The target, nuclear receptor 2C2-associated protein from a fungus of uncertain classification (possibly a single domain of it): MTSLLNKDCRIKVSSVLNRETTLYGKQFLTDDNEETCWNSESGTPQFIMVDFGRKVLVETIQLMFQGGFVGKTCQLLAWTDDNEFVEMMRFYPEDINPMQIFAENQRQETSRVKIIFESSTDFFGRITVYKLDILGRDV

The starting binder, a 116-residue nanobody: EVKLVESGGGLVQPGGSLRLSCAASGSIRNLHAIGWYRQTPGKQRDLVADILNGVVKNYGDSVKGRFTISRDNTKNTVYLQMNSLKPEDTAVYYCYGIRPRGGRYWGQGTQVTVSS

Modelled complex:
Amino acid sequence: MTSLLNKDCRIKVSSVLNRETTLYGKQFLTDDNEETCWNSESGTPQFIMVDFGRKVLVETIQLMFQGGFVGKTCQLLAWTDDNEFVEMMRFYPEDINPMQIFAENQRQETSRVKIIFESSTDFFGRITVYKLDILGRDV
Amino acid sequence: EVKLVESGGGLVQPGGSLRLSCAASGSIRNLHAIGWYRQTPGKQRDLVADILNGVVKNYGDSVKGRFTISRDNTKNTVYLQMNSLKPEDTAVYYCYGIRPRGGRYWGQGTQVTVSS
């Protein structure tokens, strides 16, 4: 089980605070710098989408949030050959700062996942993530 | 550790104004969030207003247009200017702050009473 994130992956986020991508953008999800983070706008839902550029089997999702701005009810979706997203799991992060790990048991081959933050521990629905990792195997 | 002390609460007539202050024991320049909650007896705390990443201001719907949050980084102080006060604004107002990668900190609260 290794990280599925590499230079060929493409990441999209639902929103960036004040559209200040140089300060709060998606690149800070994978830069291995715990001093930098993605900050969403207000409102729900928020999401992260990852296109791996290849077929993979996802085994775990790892997320490091800012306490107070944590995805309270979350969903992992996988893109299928039928050109639709299907639900892989729902998960419920704790409102804490340390890295949290969520194991996925479905053996769905996919090239693309979407992590949906349906709600936030923040009153205005804001999400802050310092680090994302996705572990699994190439197919 | 940041300690927060509120002041400026009191009794005011409907339509009046108050300015709350929240003095921090350390720098507020790099806080992820700083702002104000309020709590009426028997209810949960409601977010009144905050400043995210030092620049982005957010207001609860019931106070938009009447309340203004601001900060003075040199005095490590956050202010809540409350205008056009109504009886439903009566509450204990709490300052709060969040450090990057840290928890939420609360002040002890200051009472605001809006009554004839």

The site was made mostly of target loops. It included a hydrophobic stretch around Leu17, Phe69, Phe123 and Phe124, with the charged Arg126 among them, and a more polar region around Glu34, Glu35, Gln66 and Asn97. All structures and binding outcomes here came from computation rather than experiment.

Residues are numbered sequentially along each chain, not by an antibody scheme. Each variant was built on and compared with the template, the best design up to that point.

The first variant changed the nanobody's Asn58 to Ser and Arg101 to Pro. Asn58, in CDR2, had rested on the target's Phe124. Arg101, in CDR3, had formed a salt bridge with the target's Glu35, lain against Met64 and Tyr130, and hydrogen-bonded through its backbone to Gln66, Asn97 and Tyr130. The variant ranked worse and could not be placed reliably on the target. Proline has neither a charge nor a backbone NH, which may have mattered, though Ser58 could share the blame.

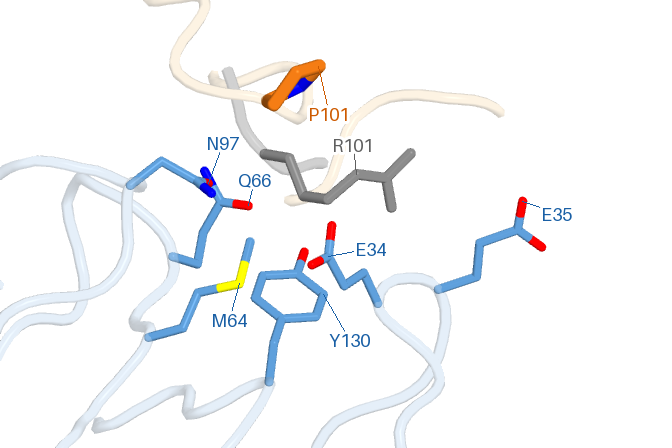
Arg101 to Pro near the target's Glu35, Gln66 and Tyr130, with the old side chain in gray, the new one in orange and target residues in blue. The close-ups each come from a single predicted structure, whose polar contacts are dashed; the text goes by what most predictions agree on, which may be fewer bonds.

Next came Asp50 to Ile and Tyr59 to Phe, both in CDR2. Asp50 had made a salt bridge with the target's Arg126, while also sitting near the like-charged Asp122. Tyr59 had only grazed the target's Phe124. This pair ranked far worse, with no dependable binding arrangement. Losing the salt bridge was a plausible cause, but the pair alone could not establish that.

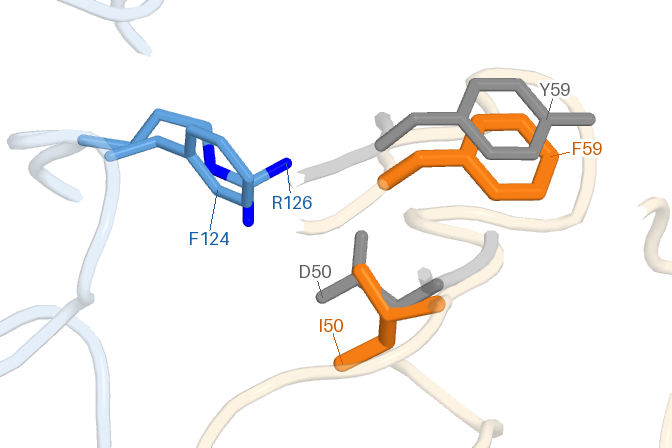
Asp50 to Ile and Tyr59 to Phe, with the target's Phe124 and Arg126.

Val56 to Gln replaced a CDR2 side chain that had touched the target's Leu17 and Asn18. The ranking hardly moved. Glutamine kept the Leu17 contact and hydrogen-bonded to the target's Glu41, but the Asn18 contact disappeared, as did the backbone bond from the nanobody's Arg101 to Asn97. The gains and losses may have cancelled.

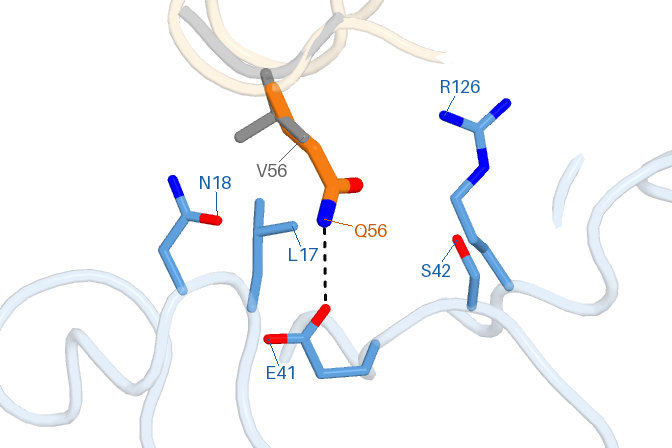
Val56 to Gln among the target's Leu17, Asn18 and Glu41.

Tyr59 to Leu altered the residue at the fringe of the target's Phe124. It was predicted to bind about as well as the template. Leucine settled against Phe124 as the nanobody's Asn58 lost touch with it, and Val55 took over from Val56 against the target's Leu17. CDR2 seemed to have redistributed its contacts without a net gain.

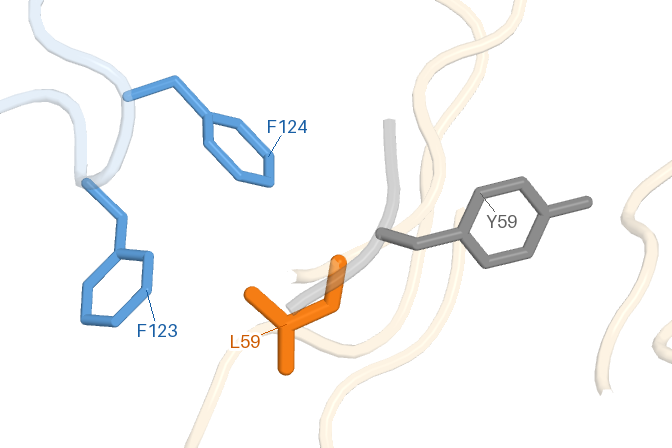
Tyr59 to Leu beside the target's Phe123 and Phe124.

Asp50 to Leu changed only the nanobody's partner for the target's Arg126. Predicted binding was far worse, and the model gave no trustworthy complex. Leucine is close to aspartate in size but cannot pair with arginine, so the missing charge probably explained the drop.

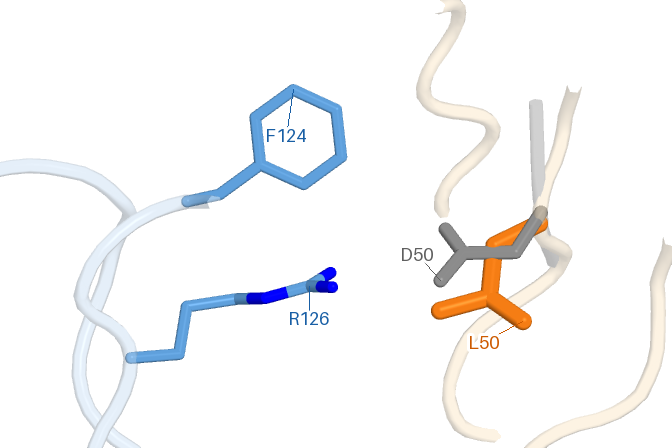
Asp50 to Leu, with the target's Phe124 and Arg126.

Tyr59 to Phe, now alone, removed the hydroxyl from the ring that skimmed the target's Phe124. This ranked about the same, and the contact stayed marginal. That pointed to Ile50 as the main problem in the earlier pair.

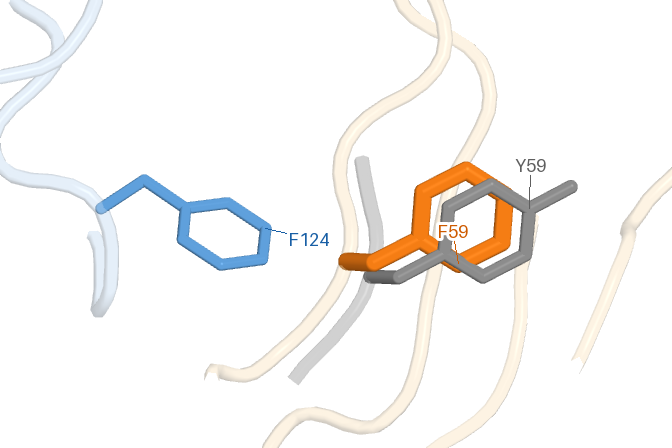
Tyr59 to Phe next to the target's Phe124.

Another variant combined His32 to Asp with Arg101 to Gln. In CDR1, His32 had nestled against the target's Gln66, Phe69 and Thr128 and hydrogen-bonded to the threonine, while Arg101 had paired with Glu35. The result ranked far worse, and its position on the target was uncertain. Losing either the ring or the positive charge could have been responsible.

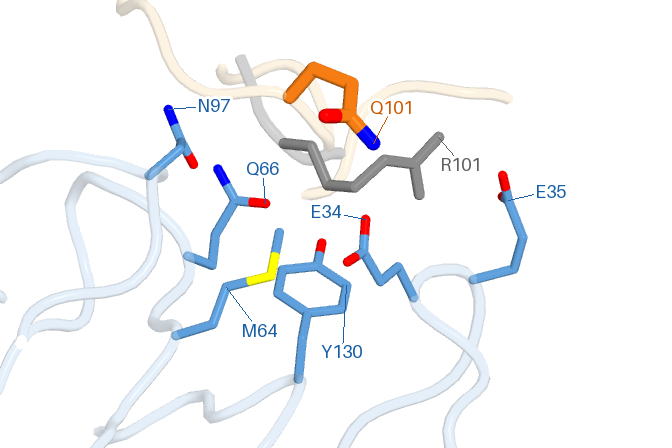
Arg101 to Gln, with the variant laid onto the earlier design's pose near the target's Glu34, Glu35 and Tyr130.

Asp50 to Met and Asn58 to Phe replaced the residues facing the target's Arg126 and Phe124, respectively. The model predicted far worse binding and found no convincing fit. This matched the other losses of Asp50, leaving the effect of the bulky Phe58 unknown.

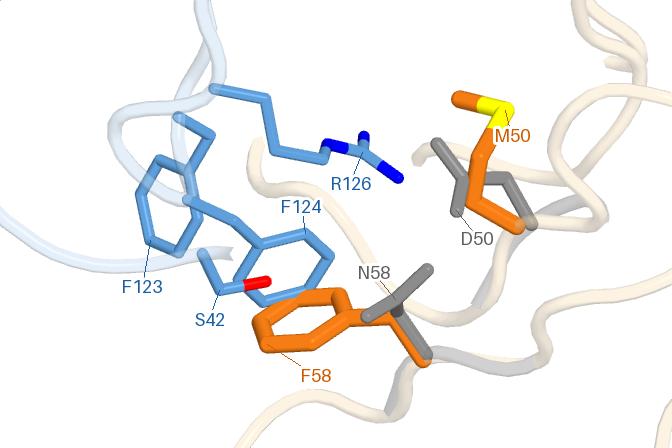
Asn58 to Phe and Asp50 to Met, laid onto the earlier design's pose beside the target's Phe123, Phe124 and Arg126.

Arg101 to Lys swapped the side chain that reached past the target's Met64 and Tyr130 to Glu35. The variant ranked level with the template. Lysine preserved those contacts, the salt bridge and a hydrogen bond to the backbone of the target's Glu34. A long chain with a positive tip appeared to be enough.

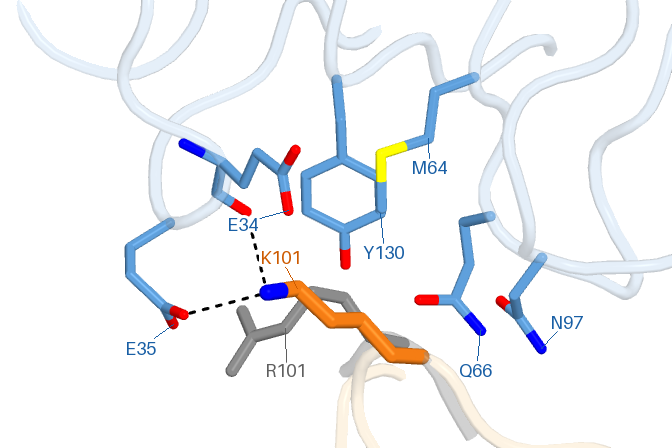
Arg101 to Lys among the target's Glu34, Glu35, Met64 and Tyr130.

Two CDR3 substitutions followed, Ile98 to Leu and Gly102 to Met. Ile98 had leaned on the target's Phe69, and the backbone of Gly102 had hydrogen-bonded to Gln66 and Asn97. Together they ranked worse, with no reliable placement. Either a changed fit against Phe69 or a new side chain at 102 might have unsettled the loop.

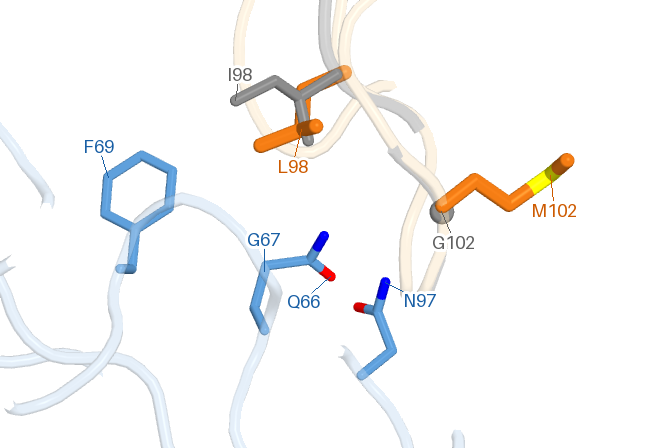
Ile98 to Leu and Gly102 to Met, with the target's Gln66, Phe69 and Asn97.

Gly102 to Tyr added a ring where the nanobody's backbone met the target's Gln66 and Asn97. It too was predicted to bind worse and lacked a well-defined complex. Glycine may have allowed a close approach, or a backbone bend, that larger residues could not.

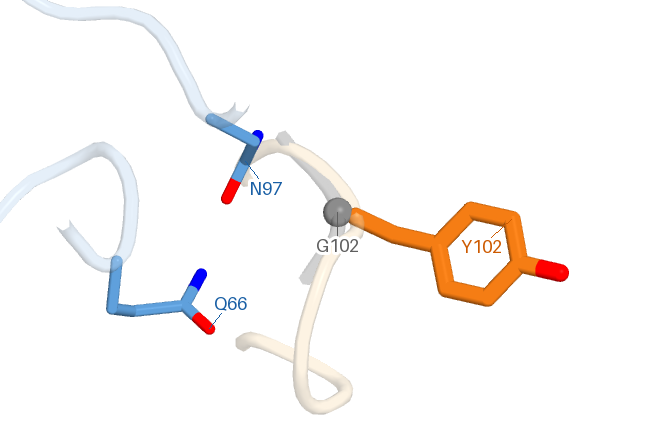
Gly102 to Tyr near the target's Gln66 and Asn97.

Asp50 to Ile was then tried by itself, opposite the target's Arg126. It ranked worse, and again the nanobody could not be placed with confidence. The drop was smaller than with Phe59 alongside, but every hydrophobic replacement of Asp50 had lost ground, suggesting that the salt bridge outweighed any repulsion from the target's Asp122.

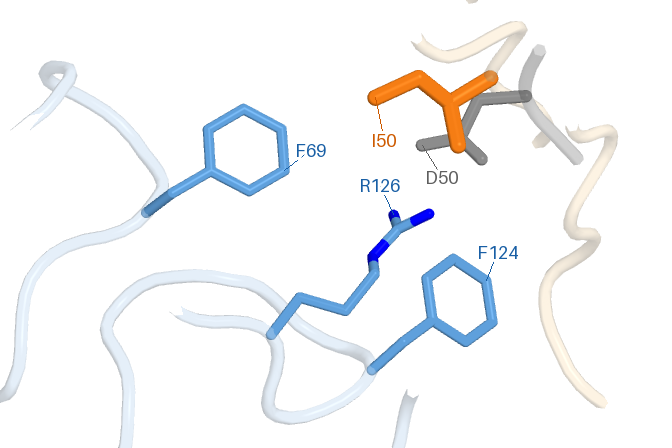
Asp50 to Ile amid the target's Phe69, Phe124 and Arg126.

Asn58 to Gly was paired with Arg101 to Lys, altering the contacts with the target's Phe124 and Glu35. Predicted binding was essentially unchanged. Glycine scarcely reached Phe124, while lysine formed salt bridges with both Glu34 and Glu35. Hydrogen bonds from the nanobody's Asn53 to Asn39 and from its Arg99 to Gln66 were lost. The asparagine at 58 seemed dispensable.

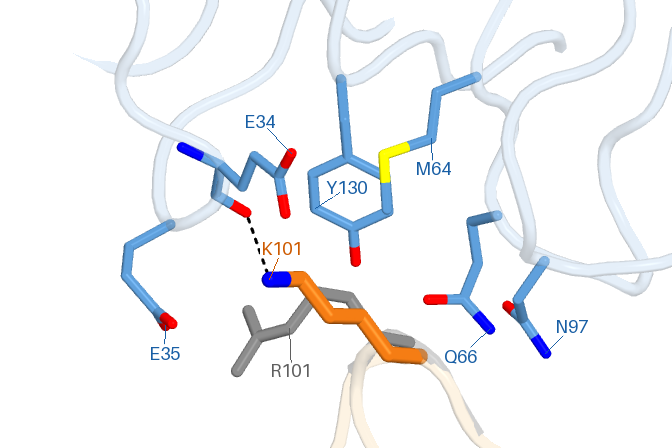
Arg101 to Lys, with the target's Glu34, Glu35 and Tyr130.

Val56 to Ala and Asn58 to Ala shortened the CDR2 side chains lying on the target's Leu17 and Asn18 and on Phe124. This variant ranked far better and became the template. Ala56 still touched Leu17 and Ala58 still touched Phe124, while the Asn18 contact and the backbone bond from the nanobody's Arg101 to Asn97 were gone. The contacts did not explain the gain. Methyl groups may have let the loop sit more comfortably against hydrophobic residues, but neither substitution was tested alone.

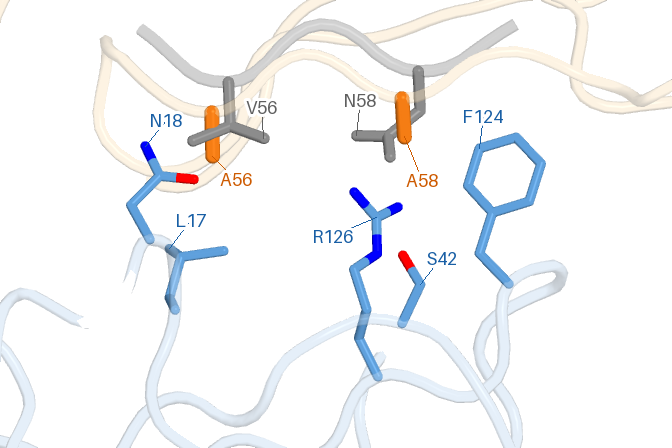
Val56 to Ala and Asn58 to Ala beside the target's Leu17, Asn18 and Phe124.

With both alanines in place, Arg101 to Thr changed the residue spanning the target's Met64, Tyr130 and Glu35. The ranking was far worse. Threonine merely brushed Gln66 and Asn97, and the nanobody's Asn53 lost its bond to Asn39. A short, neutral side chain presumably could neither cover this surface nor reach the acid.

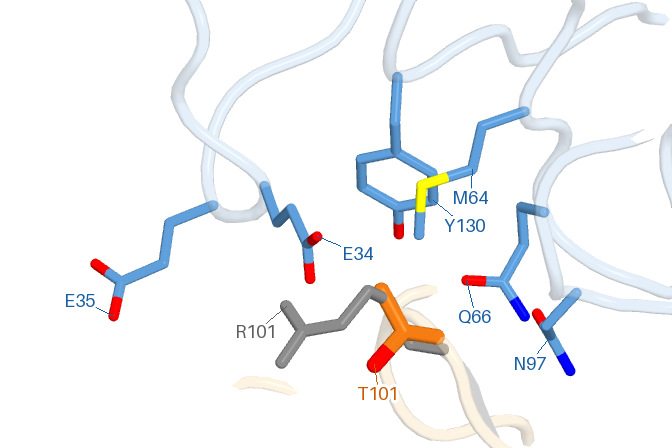
Arg101 to Thr, with the target's Glu35, Gln66, Asn97 and Tyr130.

Arg101 to Tyr put an aromatic ring in place of that same partner for the target's Glu35. It was predicted to bind far worse. Tyrosine still touched Tyr130 and hydrogen-bonded to the backbone of Glu34, but the salt bridge and the Met64 contact were lost. Bulk and hydrogen bonding apparently could not replace a flexible, positively charged chain.

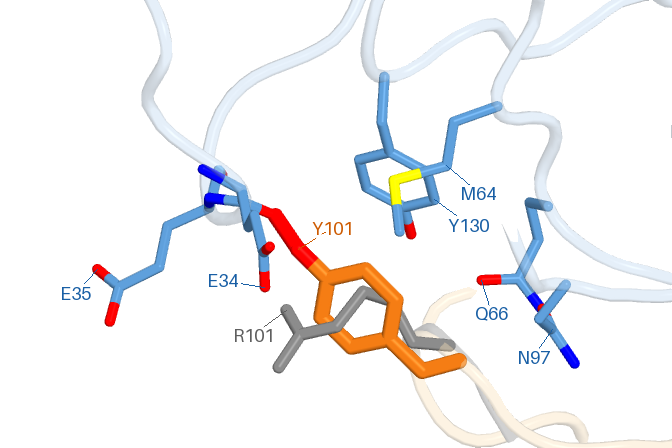
Arg101 to Tyr near the target's Glu34, Glu35, Met64 and Tyr130.

Asn53 to Val changed a CDR2 residue that had lain against the target's Tyr24 and hydrogen-bonded to Asn39. It ranked better and was carried forward. Valine kept the Tyr24 contact without the hydrogen bond, and the nanobody's Leu52 no longer touched Arg126. A nonpolar surface against the tyrosine ring may have been worth more than a bond that water could also supply.

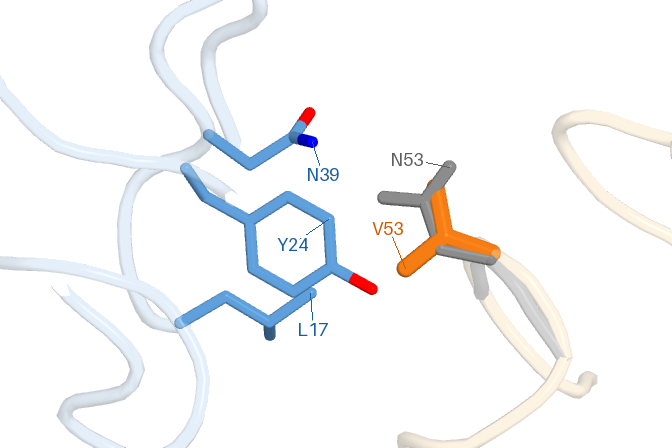
Asn53 to Val among the target's Leu17, Tyr24 and Asn39.

The best design overall carried Asn53 to Val, Val56 to Ala and Asn58 to Ala. It ranked far better than the starting nanobody, and its interface was predicted with confidence.

Its sequence: EVKLVESGGGLVQPGGSLRLSCAASGSIRNLHAIGWYRQTPGKQRDLVADILVGVAKAYGDSVKGRFTISRDNTKNTVYLQMNSLKPEDTAVYYCYGIRPRGGRYWGQGTQVTVSS

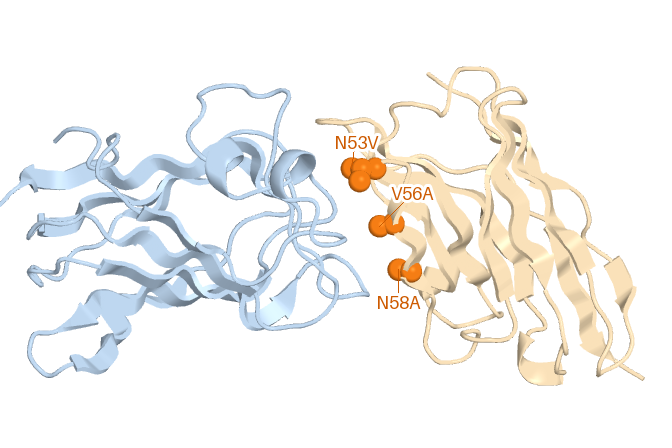
The final complex, with the target in pale blue, the nanobody in pale orange and the side chains that differ from the start as orange spheres.

Against this target, the predictions favored aspartate at nanobody position 50, facing the target's Arg126, and a long, positive side chain at 101, running past Met64 and Tyr130 toward Glu34 and Glu35. Lysine served about as well as arginine there, although the final model no longer showed the Glu35 salt bridge itself. Glycine was preferred at 102, where the backbone bonded to the target's Gln66 and Asn97. The nanobody's His32, Ala33, Leu52 and Ile98 covered the target's Phe69, and Leu47 met Phe123 and Phe124, but none of these was varied alone.

In CDR2, the predictions favored small nonpolar residues: valine at 53 against the target's Tyr24, and alanines together at 56 and 58 against Leu17 and Phe124. Position 59 tolerated leucine or phenylalanine without benefit. The changes to avoid, by these predictions, were a hydrophobic residue at 50, an uncharged one at 101 and a bulky one at 102.